# Side-chain recognition between a minibinder and a bacterial thioesterase family protein

The starting design is a 94-residue minibinder that lies across several strands and neighbouring loops of its target, a bacterial thioesterase family protein.

Target sequence: MNFETVNLTIQVRPNDLDSSGHVNNATVVEYLDAGRWSWLKHHNLARGQRIIPVVARLEINYRHEILLGEVKVITKVEEAEKPRYYQVVFQQSVEIFKDGAATIASEARVKVGFIDSKERTIRTLQDFIDDIKTGSELISLTSLHSQ

Starting design: MTVKDVIDKLGKKFPDYEITYEIDPERLKEFLFAAVDLYLVDKKTGEELSPERVFVDFKSEEDIANLTLSTEARAERAYNTIEEGIYDVVARHR

Modelled complex:
Amino acid sequence: MNFETVNLTIQVRPNDLDSSGHVNNATVVEYLDAGRWSWLKHHNLARGQRIIPVVARLEINYRHEILLGEVKVITKVEEAEKPRYYQVVFQQSVEIFKDGAATIASEARVKVGFIDSKERTIRTLQDFIDDIKTGSELISLTSLHSQ
Amino acid sequence: MTVKDVIDKLGKKFPDYEITYEIDPERLKEFLFAAVDLYLVDKKTGEELSPERVFVDFKSEEDIANLTLSTEARAERAYNTIEEGIYDVVARHR
Repeated sequence: MNFETVNLTIQVRPNDLDSSGHVNNATVVEYLDAGRWSWLKHHNLARGQRIIPVVARLEINYRHEILLGEVKVITKVEEAEKPRYYQVVFQQSVEIFKDGAATIASEARVKVGFIDSKERTIRTLQDFIDDIKTGSELISLTSLHSQ
Repeated sequence: MTVKDVIDKLGKKFPDYEITYEIDPERLKEFLFAAVDLYLVDKKTGEELSPERVFVDFKSEEDIANLTLSTEARAERAYNTIEEGIYDVVARHR
């Protein structure tokens, strides 16, 4: 299955800034999280029922300060030579417009695993996808029953 | 079988690397998971590769404390997820 690169535009709020007037490093991680949720939503994967994604590891480089304005969070799945079954690795960047050019302010690699909250086991990406399909069917049946 | 036994098996599959690990039993403890941090050294060059982290599930808190993989299914899942972590480290190195 091939996944698309997904972009999310975020307006930097005054509350996002530290006392120096720059976006707090922890807030950049929140932008990355929002980008992954946008990626999930875009691919119709944002409605998990039983199997949930969990971040195992985040690696981030902070290259440029981020000020008030607009950022673009770019999210894509890192390609692997051998197929991944249990984990997804996201490659993400936070892009700003500086001095008339797009500039990468932060870069991240985010490893995500999947857990079954009821059985308390690790699951595959395919299990996560299948759980969403089943959940959508159950929700539809529940709505009909309430009539 | 234990997480150590799984790592020892995988060490034989990846003979060009020395594989060590650390366990964080507190990450996701409420779901009966522990985090396994993987460290690889290229035996030929002595280069330390970027570390990696994966999750391993357990039957109980006692099993987490002893790193016991209580069923064949749990051992298989642990083997597969750790192997996948090792491939990710190796792929980024090469």

The binder's third strand runs along target V54, A56 and T121, while its second strand and the preceding loop cover target I115 and R120. Its third helix meets the target loop from K82 to Q87 and pairs with nearby charges. All structures and outcomes here are computed predictions rather than measurements, and real binding may differ.

Each round makes one mutation in the baseline, the best design so far.

## Round 1: R92Y

Binder R92, on the third helix, forms a salt bridge with target E59 and rests against the like-charged target R109. With R92Y under evaluation, the model predicts a looser binder than the baseline. Tyrosine still touches R109 but cannot pair with E59, suggesting that the bridge is worth more than relief from repulsion.

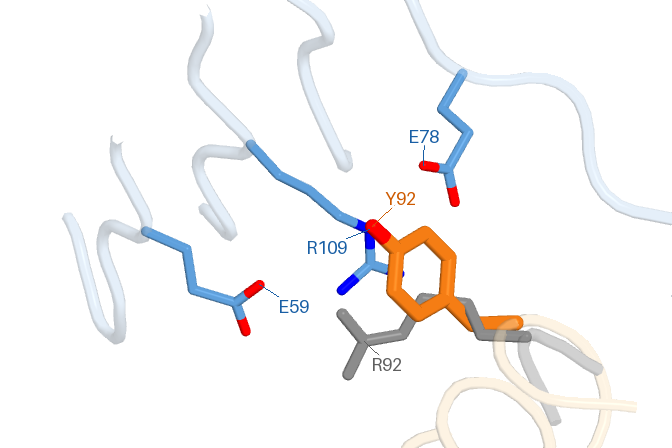
R92Y beside target E59, E78 and R109, with the old side chain gray, the new one orange and target residues blue. These views use one predicted model apiece and draw its polar contacts as dashes; the text follows the consensus of the predictions, so the two can differ.

## Round 2: D57Y

Binder D57, on the third strand, lies against target T121 and hydrogen-bonds to the backbone of target I122. Grafting D57Y onto the baseline greatly loosens its predicted grip. The tyrosine cannot be placed reliably, so the cause is uncertain, though a large ring may not fit where a small carboxylate sits.

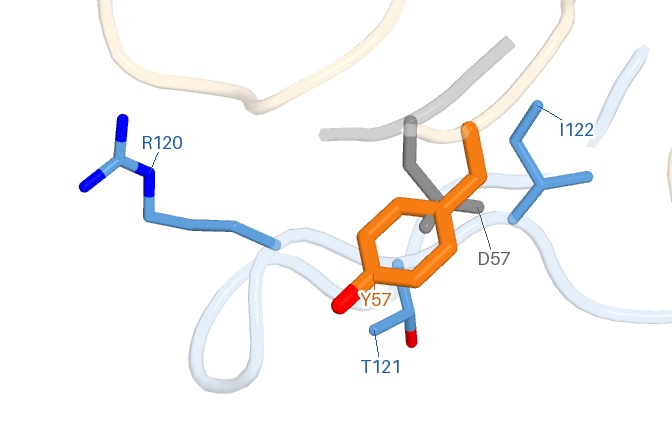
D57Y with target R120, T121 and I122.

## Round 3: R92H

Histidine replaces binder R92, the partner of target E59 and neighbour of target R109. Here R92H lowers predicted binding. Contact with R109 survives, but the E59 bridge goes, as does the one between binder E52 and R109. Like tyrosine, histidine probably lacks the reach and dependable positive charge this position needs.

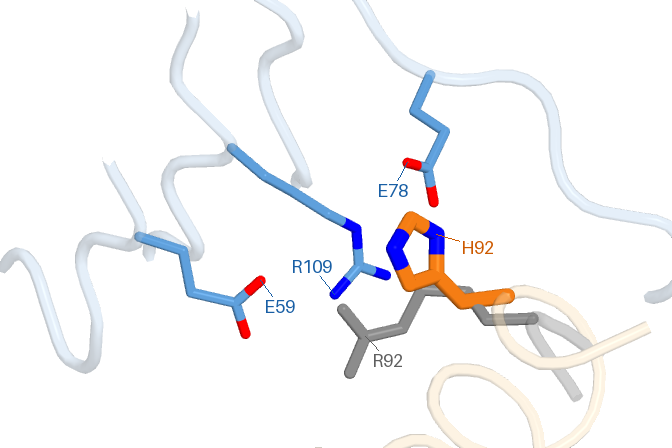
R92H with target E59, E78 and R109.

## Round 4: R53T

Binder R53, on the third strand, leans on target A56. The short version for R53T: likely better binding. Threonine touches both A56 and target R57 and hydrogen-bonds to the latter, while the backbone of binder P51 gives up its own bond to that arginine. A compact, strand-favoring residue with a hydroxyl plausibly suits this spot better than another positive charge. R53T joins the baseline.

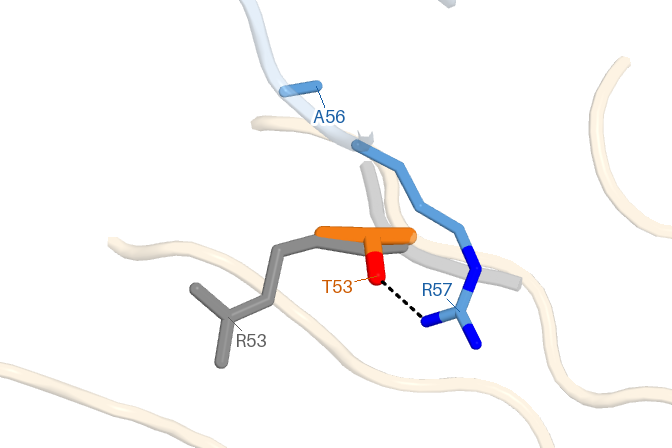
R53T with target A56 and R57.

## Round 5: P51W

Binder P51, in the loop before the third strand, now only grazes target R57 and E59. With P51W introduced, predicted affinity falls. Tryptophan lies against R57 and bonds to it through the backbone, but binder L32, E52 and T53 lose their packing against target R120, K111 and A56, respectively. Accommodating the ring appears to disturb the wider interface.

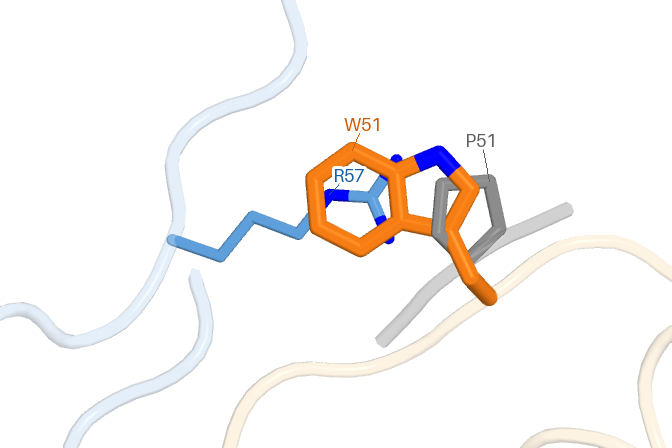
P51W with target R57.

## Round 6: P51Q

Glutamine takes the place of binder P51, at the fringe of target R57 and E59. Following P51Q, the target is expected to be bound about as well as by the baseline. Glutamine settles against R57 without the losses seen with tryptophan, yet the added contact seems to be worth little. Proline stays.

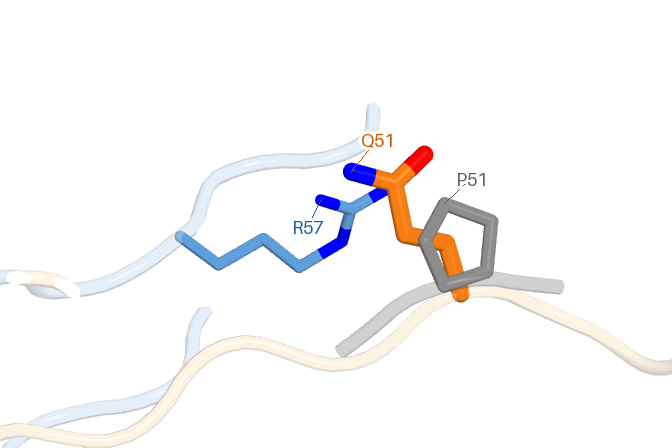
P51Q with target R57.

## Round 7: D57T

Binder D57 touches target T121 and accepts a hydrogen bond from the backbone of target I122. The mutation being evaluated is D57T, and the result is a far looser binder in the model.

Threonine contacts target R120, T121 and I122 but lacks that bond. Binder R74 gains bonds to the backbone of target E119 and R120, while binder R77 leaves T121 and approaches the like-charged target R123. Together with D57Y, this suggests that packing cannot replace the carboxylate, which may also offset the positive charges nearby.

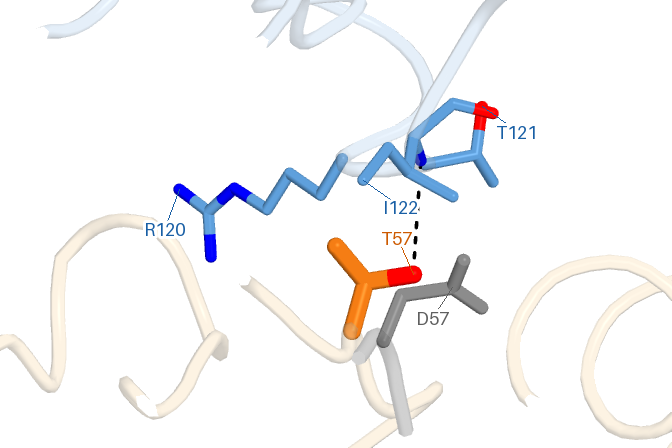
D57T with target R120, T121 and I122.

## Round 8: E52D

Binder E52, on the third strand, forms salt bridges with target R109 and K111 and lies against the lysine. Grafting E52D onto the baseline improves its predicted grip. Aspartate keeps these contacts, and binder F55 now reaches target G113. The shorter side chain may let the strand sit closer while preserving the charge pairing. E52D is carried forward with R53T.

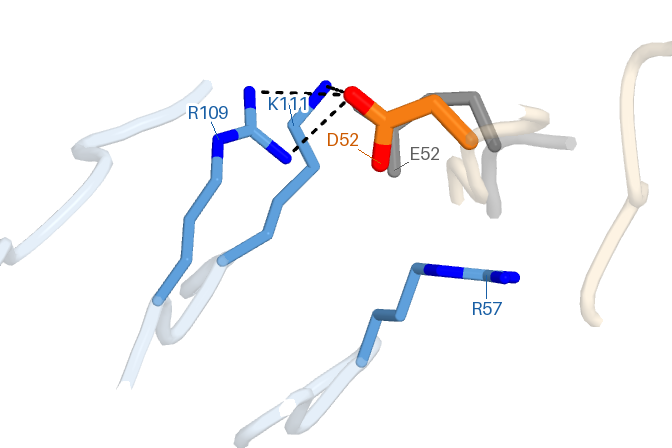
E52D with target R57, R109 and K111.

## Round 9: F31L

In the baseline, binder loop residue F31 just brushes target R120. Here F31L keeps predicted binding about steady. Leucine makes the same glancing contact, so the aromatic ring seems to add little in this setting. The baseline retains phenylalanine.

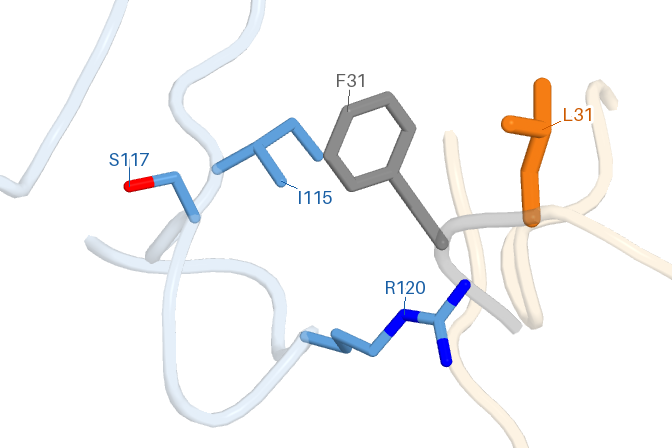
F31L with target I115, S117 and R120.

## Round 10: L67G

Binder L67 occupies a loop and has no lasting contact with the target. The short version for L67G: likely no change in binding. Glycine makes no persistent contact either, as fits a position outside the interface. The mutation is not kept.

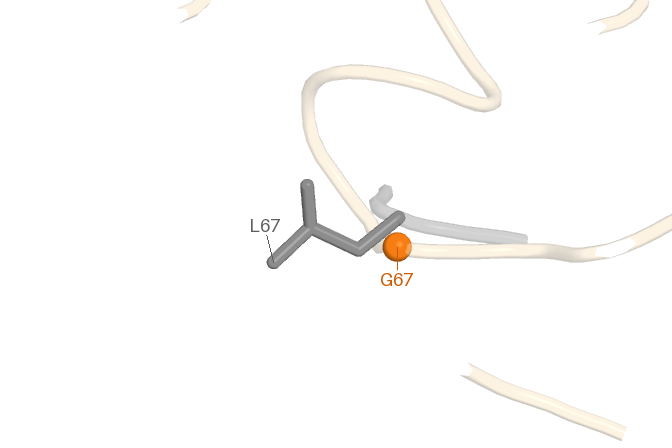
L67G, with no target residue near enough to be drawn.

## Round 11: F33I

Binder F33, on the second strand, spreads over target I115, R120, T121 and I122. With F33I introduced, computed affinity rises.

Isoleucine keeps only the I115 contact, but its neighbours gain: binder L28 meets target V54 and I115, and binder F31 also reaches I115. Binder F55 loses touch with target V55. The smaller, branched side chain probably lets the adjoining loop close over this hydrophobic patch. F33I enters the baseline.

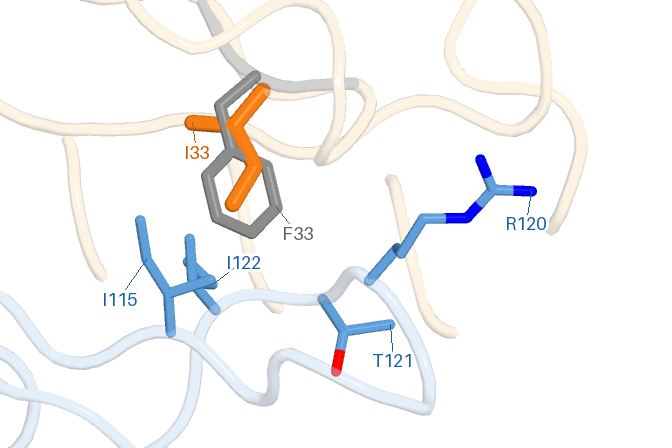
F33I with target I115, R120, T121 and I122.

## Round 12: R74K

Binder R74, on the third helix, makes only marginal contact with target R120 and T121. Following R74K, the target is predicted to be held about as well as before. Lysine is equally peripheral. Binder D57 shifts its hydrogen bond from the target I122 backbone to T121, and binder R77 trades packing against T121 for a hydrogen bond. These exchanges appear to balance, and arginine remains.

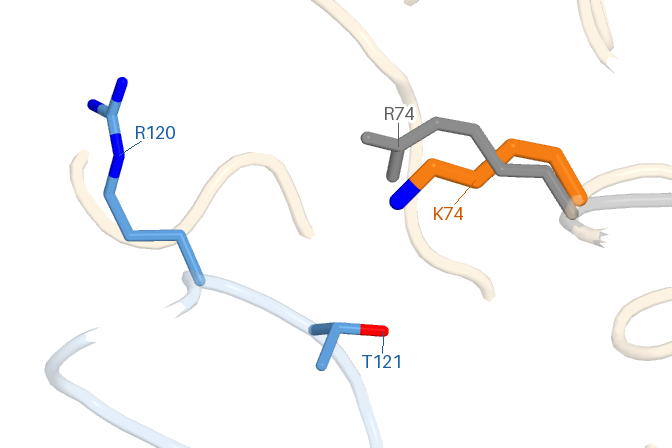
R74K with target R120 and T121.

## Round 13: E30D

Binder E30 sits in a loop, scarcely reaching target R120. When E30D is evaluated, the modelled binder is about as tight as the baseline. Aspartate keeps the charge and the faint contact, so length probably matters little here. The baseline is unchanged.

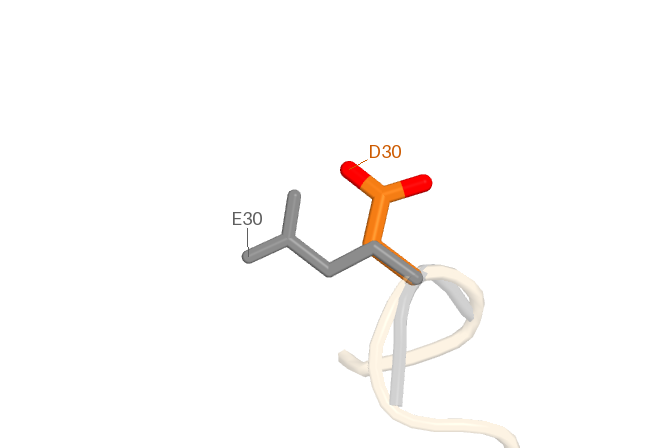
E30D, with no target residue close enough to appear.

## Round 14: T53L

Binder T53 contacts target A56 and R57 and hydrogen-bonds to the arginine. Grafting T53L onto the baseline loosens its expected grip.

Leucine touches both residues but has no hydroxyl for the bond. Binder P51 and F55 lose contact with target R57 and G113, respectively. Gains elsewhere, including a salt bridge from binder D52 to target R57, apparently fail to compensate. Threonine's small size and polarity may both matter, and it stays.

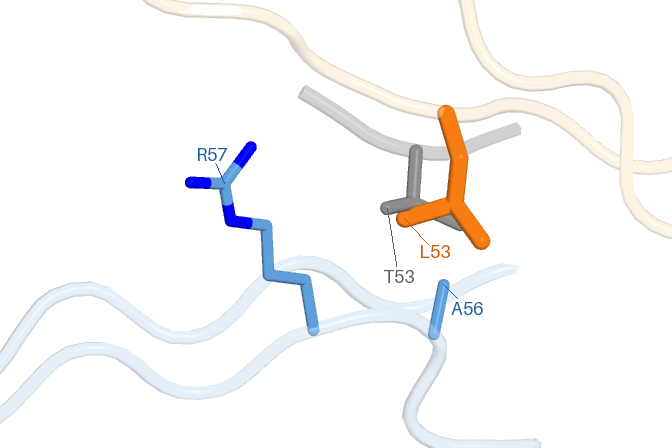
T53L with target A56 and R57.

## Round 15: T53W

Tryptophan replaces binder T53, which sits against target A56 and bonds to target R57. Here T53W sharply lowers predicted binding.

The new residue contacts both and bonds to the A56 backbone, but the hydrogen bond to R57 disappears. Binder D52 switches a salt bridge from target R109 to R57, binder R92 comes near that same positive residue, and binder L28 leaves target I115. The bulk likely displaces the surrounding contacts, and the mutation is dropped.

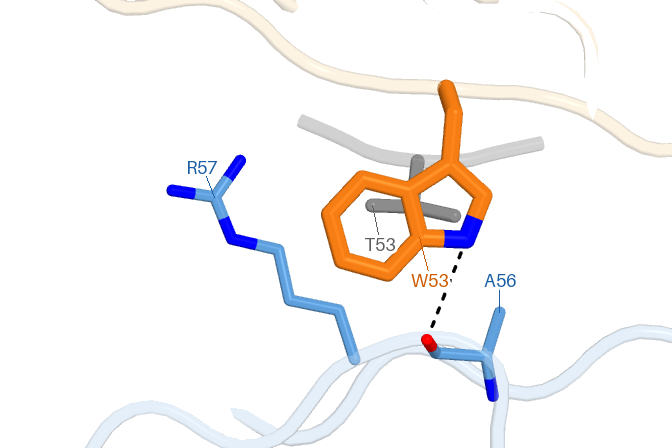
T53W with target A56 and R57.

## Round 16: D52W

Binder D52 pairs with the positive charges of target R109 and K111. The short version for D52W: likely much worse binding. Tryptophan covers target R57, V89, R109 and K111 but forfeits the salt bridges. It also hydrogen-bonds to target Q87, while binder T81 and E84 lose their bonds to that side chain. Broader contact seems a poor exchange for matched charges, so aspartate is retained.

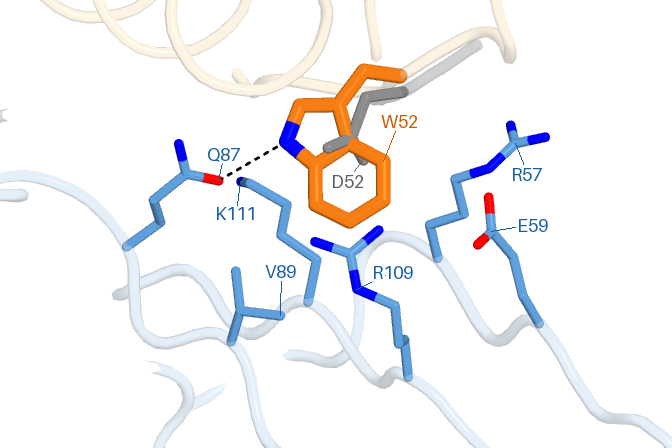
D52W with target R57, E59, Q87, V89, R109 and K111.

## The resulting design and what the target favors

The best design combines R53T, E52D and F33I. It is predicted to bind far better than the starting design, and its interface is modelled with confidence.

Final design: MTVKDVIDKLGKKFPDYEITYEIDPERLKEFLIAAVDLYLVDKKTGEELSPDTVFVDFKSEEDIANLTLSTEARAERAYNTIEEGIYDVVARHR

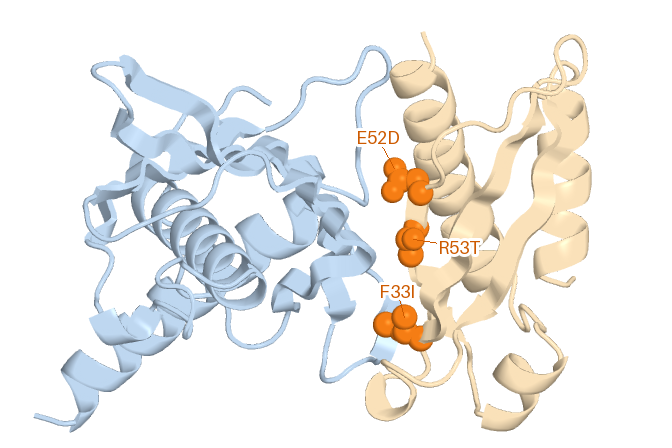
The final complex, with the target pale blue, the binder pale orange and the side chains that differ from the start as orange spheres.

The predictions favor short polar side chains at key points on the binder's third strand: aspartate at 52 for target R109 and K111, threonine at 53 for target R57, and aspartate at 57 for target T121 and the I122 backbone. Large aromatic residues are heavily penalized at each, and even threonine is a poor substitute at 57. At binder position 92, arginine paired with target E59 is preferred to tyrosine or histidine.

Over target V54 and I115, the predictions favor a hydrophobic cluster of binder L28, F31, I33 and F55, with isoleucine preferred to phenylalanine at 33. Binder T81, E84 and D88 engage the target's R84 to Q87 loop in the model, though no round tests them directly. Binder positions 30, 31, 67 and 74 tolerate the substitutions tried, and 51 accepts glutamine more readily than tryptophan. The main thing to avoid, by these predictions, is added bulk that buys local contact at the cost of salt bridges, hydrogen bonds or the packing of neighbouring residues.